The target is a MarR family transcriptional regulator from Actinomycetes, possibly just one domain of the protein. The site is mostly helical, running along the stretch from residue 85 to 115 and taking in neighbors around positions 16 to 20 and 63 to 65.

Target sequence: MLAVRTLARVSRVLERSTAELNLAHYRVLSAIAGGDARASRVAQRLALGRPAISAAVDALTKRGLVVRSDVDGDQRATALSLTPLGERLLAETEAEMVARVGALAGRTPDPEQVLRVLGWLGPAIDELVAEHLASR

The starting binder, an antibody Fv: VH: EVQLQQSGAELVRPGALVKLSCKASGFIFKFRIIHWVKQRPEQGLELIGWINAYNGKSIYDPKFQDKASITADTSSNTAYLQLSSLTSEDTAVYYCARREIGYLDYWGQGTTLTVSS VL: DIKMTQSPSSMSASLGESVTITCKASRDITFGFSWYQQKPWKSPKTLIYYSKNLMDGVPSRFSGSGSGQDYSLTISSLESDDTATYYCLQSSLGSSTFGSGTKLELK

Residues are numbered sequentially along each chain, without an antibody scheme. Antibody positions are labeled heavy or light, and the rest belong to the target. All structures and binding outcomes here are computed, and none has been measured. Each mutant is built on the best design so far, which we call the template.

We begin with light L93S, in CDR-L3, where the leucine rests against Thr18, Glu20, Leu89 and Glu92. Versus the template, this mutant is predicted to be the weaker binder. It has no reliable modeled pose, but serine is plausibly too small to replace that packing.

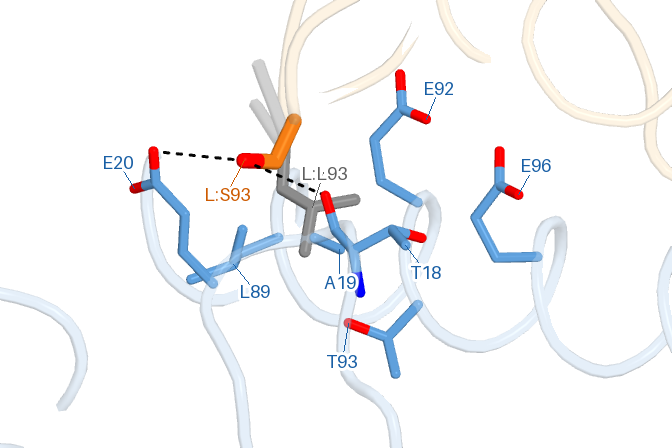
Light L93S near Glu20, Leu89 and Glu92, with the old side chain gray, the new one orange and target residues blue. Each close-up shows one of several predicted models, with close polar atoms joined by dashes; some don't hold up in repeat predictions, and the text doesn't count them.

Next door, light S92W replaces a serine with no consistent target contact. In the prediction, it underperforms the template. The complex does not settle into a clear pose, so any blame on tryptophan's bulk is a guess.

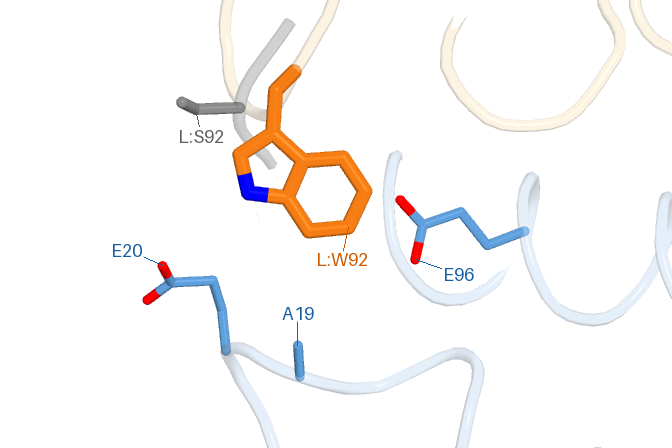
Light S92W beside Ala19, Glu20 and Glu96.

Heavy N52F changes a CDR-H2 asparagine that grazes Glu94, Ala95 and Val98. It shows reduced predicted binding. No dependable pose emerges, though a rigid ring may be too much for a spot this close to the helix.

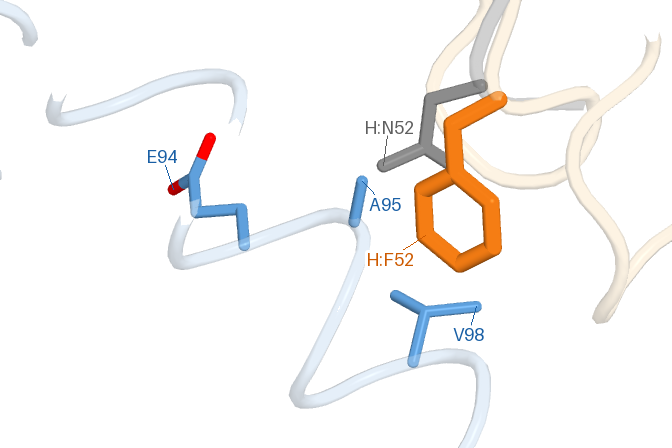
Heavy N52F laid onto the earlier design's pose, with Glu94, Ala95 and Val98.

In CDR-H3, heavy I101K swaps an isoleucine that leans on Arg100. This mutant is expected to be the stronger binder and becomes the template. The lysine hydrogen-bonds to the backbone of Arg16 and lies against Glu96 and Arg100. Its reach and polar tip seem to outweigh the like charge of Arg100. Elsewhere, heavy Lys30 gains a salt bridge to Glu112, while packing against Pro111, Val98 and Glu20 is reduced.

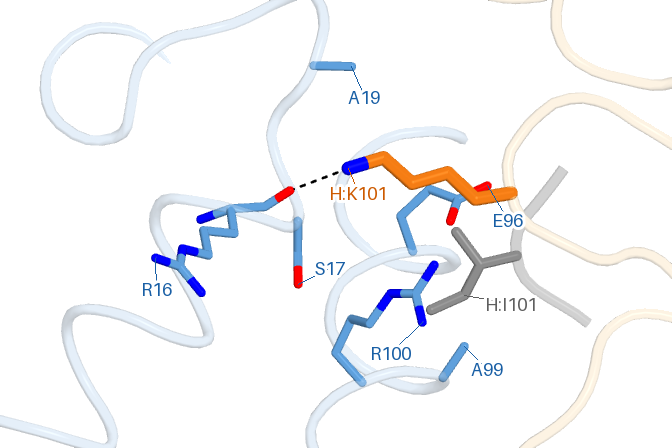
Heavy I101K among Arg16, Glu96 and Arg100.

Heavy R99W replaces a CDR-H3 arginine that forms salt bridges with Glu92 and Glu96. The mutant is predicted to fall far short of the template. It lacks a trustworthy pose, and the likely cause is that a bulky, neutral ring cannot pair with those carboxylates.

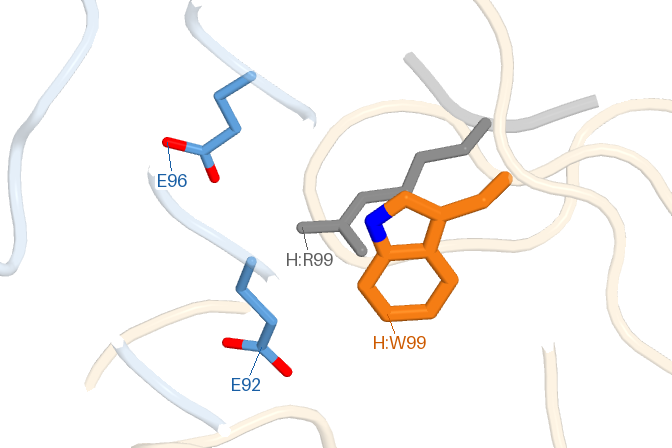
Heavy R99W facing Glu92 and Glu96.

Light L93N revisits the leucine, which in this template hydrogen-bonds to Glu20 through its backbone. Computed binding improves, and the mutation is kept. Asparagine preserves that bond and adds hydrogen bonds to both the side chain and backbone of Arg63. Its amide may reach partners that serine could not, although serine was tried on a different template.

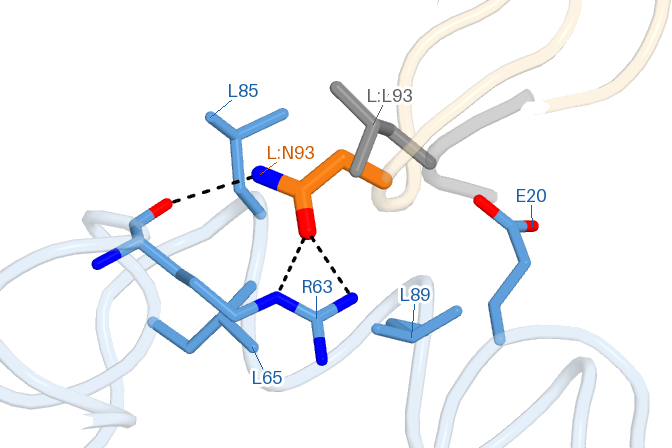
Light L93N with Glu20, Arg63 and Leu89.

Light S92W comes up again, with the serine now just brushing Glu20. Against this template, it is predicted to be a much weaker binder. Tryptophan also only brushes Glu20, while light Phe31 loses its packing on Ala19 and Glu20, and heavy Lys101 loses a recently gained hydrogen bond to the Ser17 backbone. The ring appears to disturb its neighbors for little return.

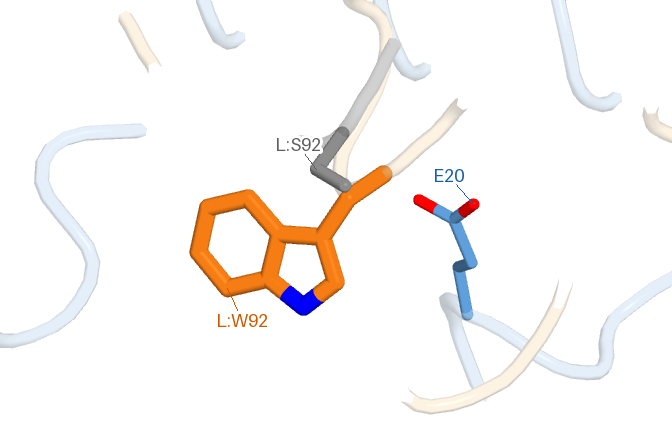
Light S92W next to Glu20.

The next mutant is heavy I33M + heavy G102K + light S92W. Beforehand, the CDR-H1 isoleucine sits on Ala95, the CDR-H3 glycine has no steady contact, and the serine skims Glu20. The combination outperforms the template in the prediction, and all three mutations carry forward. Methionine stays on Ala95, tryptophan now packs against Glu20, and heavy Lys102 forms salt bridges with Glu20, Glu92 and Glu96. Heavy Lys101 loosens its hold on Ser17 and Glu96. A positive charge among those acids is an appealing explanation, especially as the tryptophan fared poorly alone, but no mutant isolates the new lysine.

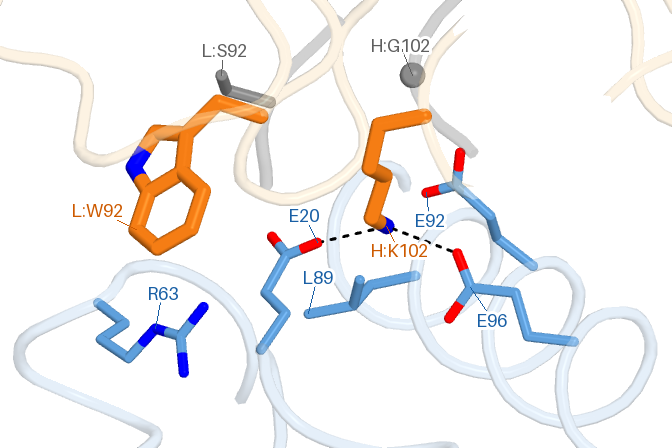
Heavy G102K and light S92W around Glu20, Glu92 and Glu96.

Heavy F31Y adds a hydroxyl to a CDR-H1 ring that lies over Gly102 and Leu115. Predicted binding is essentially unchanged, so the template stays. Tyrosine covers the same residues, which suggests that the ring does the work.

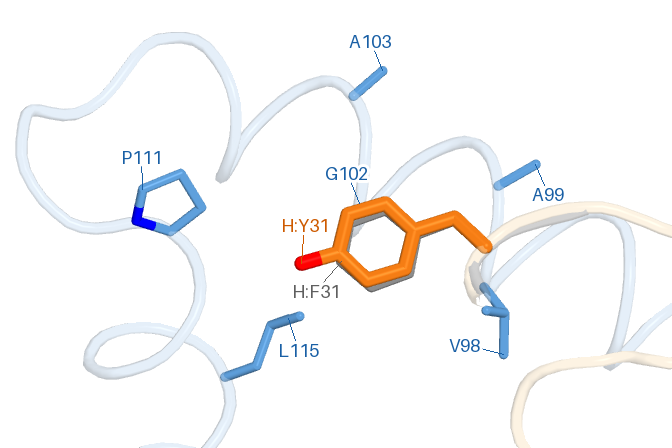
Heavy F31Y over Gly102 and Leu115.

Then comes heavy F31Y + heavy N52Q + light G94D. The phenylalanine covers Gly102 and Leu115, the asparagine now packs against Ala95, and the CDR-L3 glycine makes a backbone hydrogen bond to Arg88. This mutant is expected to bind far more weakly than the template, and it yields no convincing pose. Since the tyrosine was tolerated alone, suspicion falls on the glutamine, the aspartate or the combination.

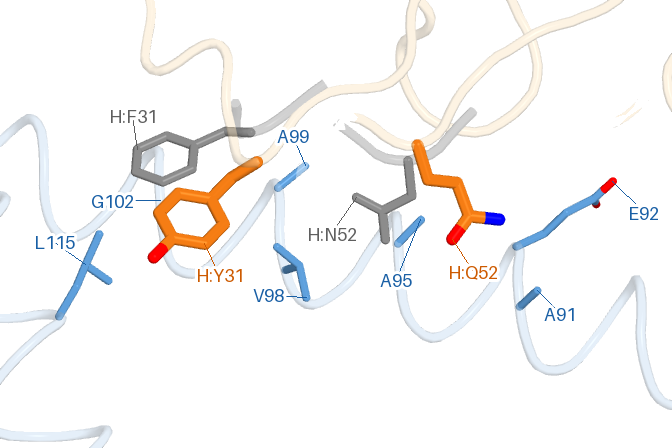
Heavy F31Y and heavy N52Q along Ala95, Val98, Gly102 and Leu115.

Heavy K101F replaces a lysine that by now has only a glancing contact with Glu96. The mutant is predicted to underperform the template. Phenylalanine packs against Ser17 and Glu96, but light Phe31 slips off Glu20 and light Asn93 loses its bond to the Arg63 backbone. Together with the earlier isoleucine, this suggests that the position prefers a flexible, polar side chain to a hydrophobic one.

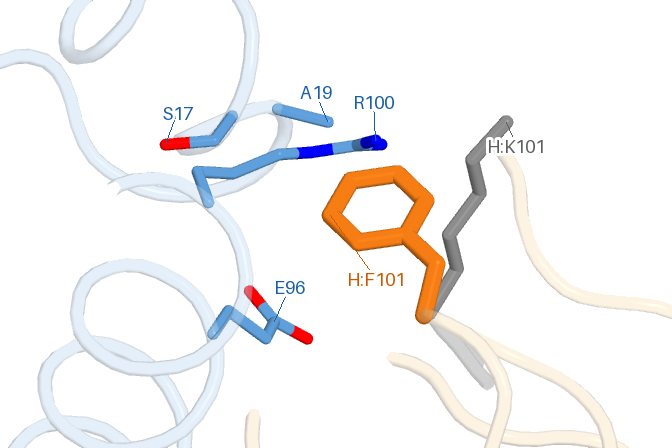
Heavy K101F near Ser17, Glu96 and Arg100.

Heavy K30R alters the CDR-H1 lysine paired with Glu112. Modeled binding is about the same, and the lysine stays. Arginine makes the same salt bridge, so either positive side chain seems to serve.

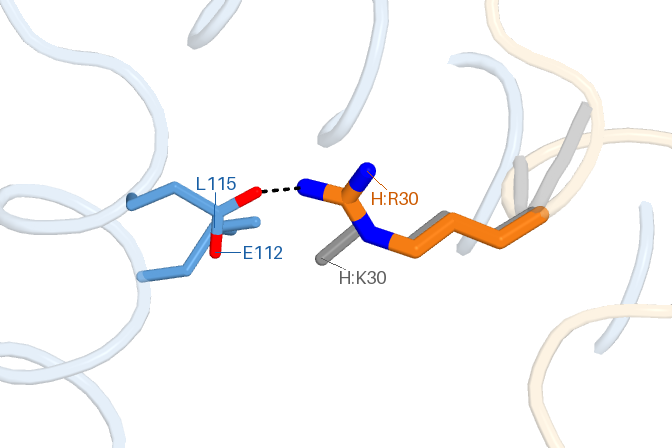
Heavy K30R with Glu112 and Leu115.

Heavy N52L returns to the asparagine on Ala95. This mutant is predicted to be the stronger binder and takes over as the template. Leucine contacts both Ala95 and Val98. Heavy Phe31 also regains Val98, and heavy Lys101 recovers its bond to the Arg16 backbone and touches Ala19, while heavy Arg99 gives up some packing on Glu92. A medium-sized aliphatic side chain probably suits this nonpolar patch better than an amide or a large ring.

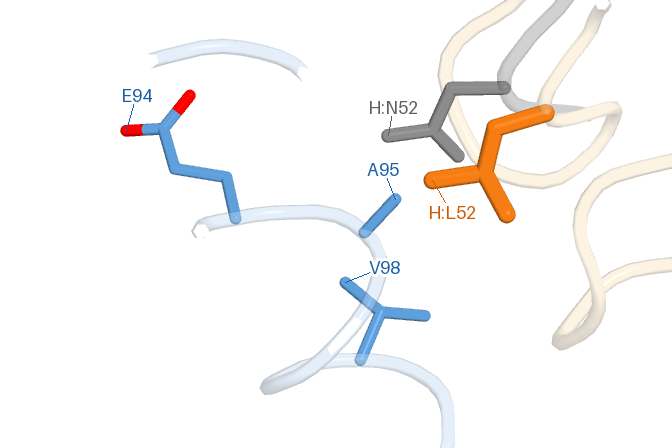
Heavy N52L against Glu94, Ala95 and Val98.

Light S96T changes a CDR-L3 serine that hardly reaches Glu92. In the prediction it performs like the template, which is retained. Threonine is just as marginal a contact, so its extra methyl apparently has little to do.

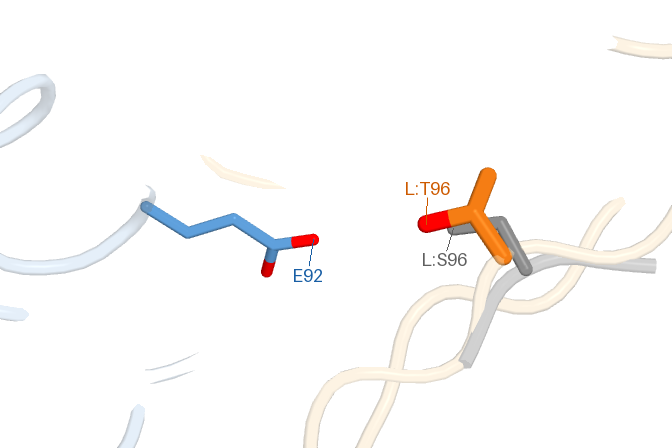
Light S96T near Glu92.

Light G94T puts a side chain on the glycine whose backbone bonds to Arg88. It shows reduced predicted binding. Threonine packs against Arg88, Leu89 and Glu92, but the backbone bond disappears and heavy Lys101 and Lys102 lose contacts around Arg16 and Ala19. Glycine may let the loop sit closer, which would also fit the poor showing of the mutant containing aspartate here.

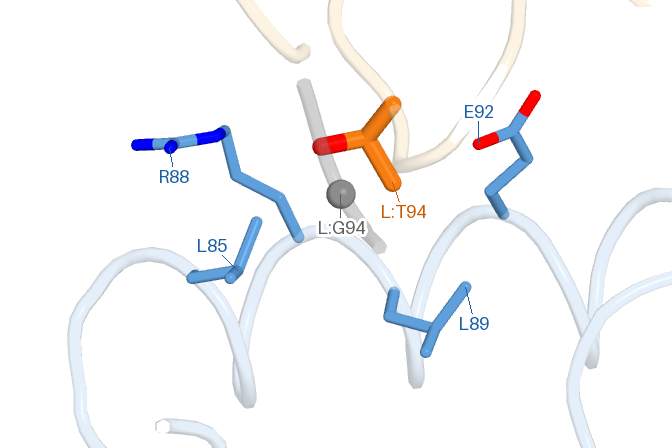
Light G94T beside Arg88, Leu89 and Glu92.

The best design overall carries heavy I33M + N52L + I101K + G102K and light S92W + L93N. It is predicted to bind far better than the starting antibody, with a confidently modeled interface.

Final sequence: VH: EVQLQQSGAELVRPGALVKLSCKASGFIFKFRMIHWVKQRPEQGLELIGWILAYNGKSIYDPKFQDKASITADTSSNTAYLQLSSLTSEDTAVYYCARREKKYLDYWGQGTTLTVSS VL: DIKMTQSPSSMSASLGESVTITCKASRDITFGFSWYQQKPWKSPKTLIYYSKNLMDGVPSRFSGSGSGQDYSLTISSLESDDTATYYCLQSWNGSSTFGSGTKLELK

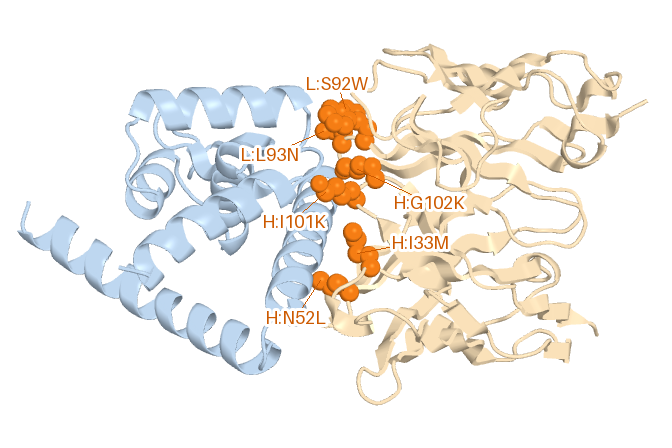
The whole final complex, with the target pale blue, the binder pale orange and side chains that differ from the start as orange spheres.

So what does this target want? The predictions favor positive charge facing its acidic residues: heavy Arg99 at Glu92, heavy Lys102 among Glu20, Glu92 and Glu96, and lysine or arginine at heavy 30 for Glu112. They favor nonpolar cover along Ala91, Ala95, Val98, Gly102 and Leu115, supplied by heavy Trp50, Met33, Leu52, Tyr54 and either phenylalanine or tyrosine at heavy 31. Hydrogen bonds complete the interface, from a long lysine at heavy 101 to the Arg16 backbone, an asparagine at light 93 to Arg63, and the backbone of light Gly94 to Arg88.

The same predictions argue against the aromatic rings tried at heavy 52, 99 and 101, serine at light 93, and giving up the glycine at light 94. Tryptophan at light 92 is favored only alongside heavy Met33 and Lys102, and is best avoided as a lone mutation.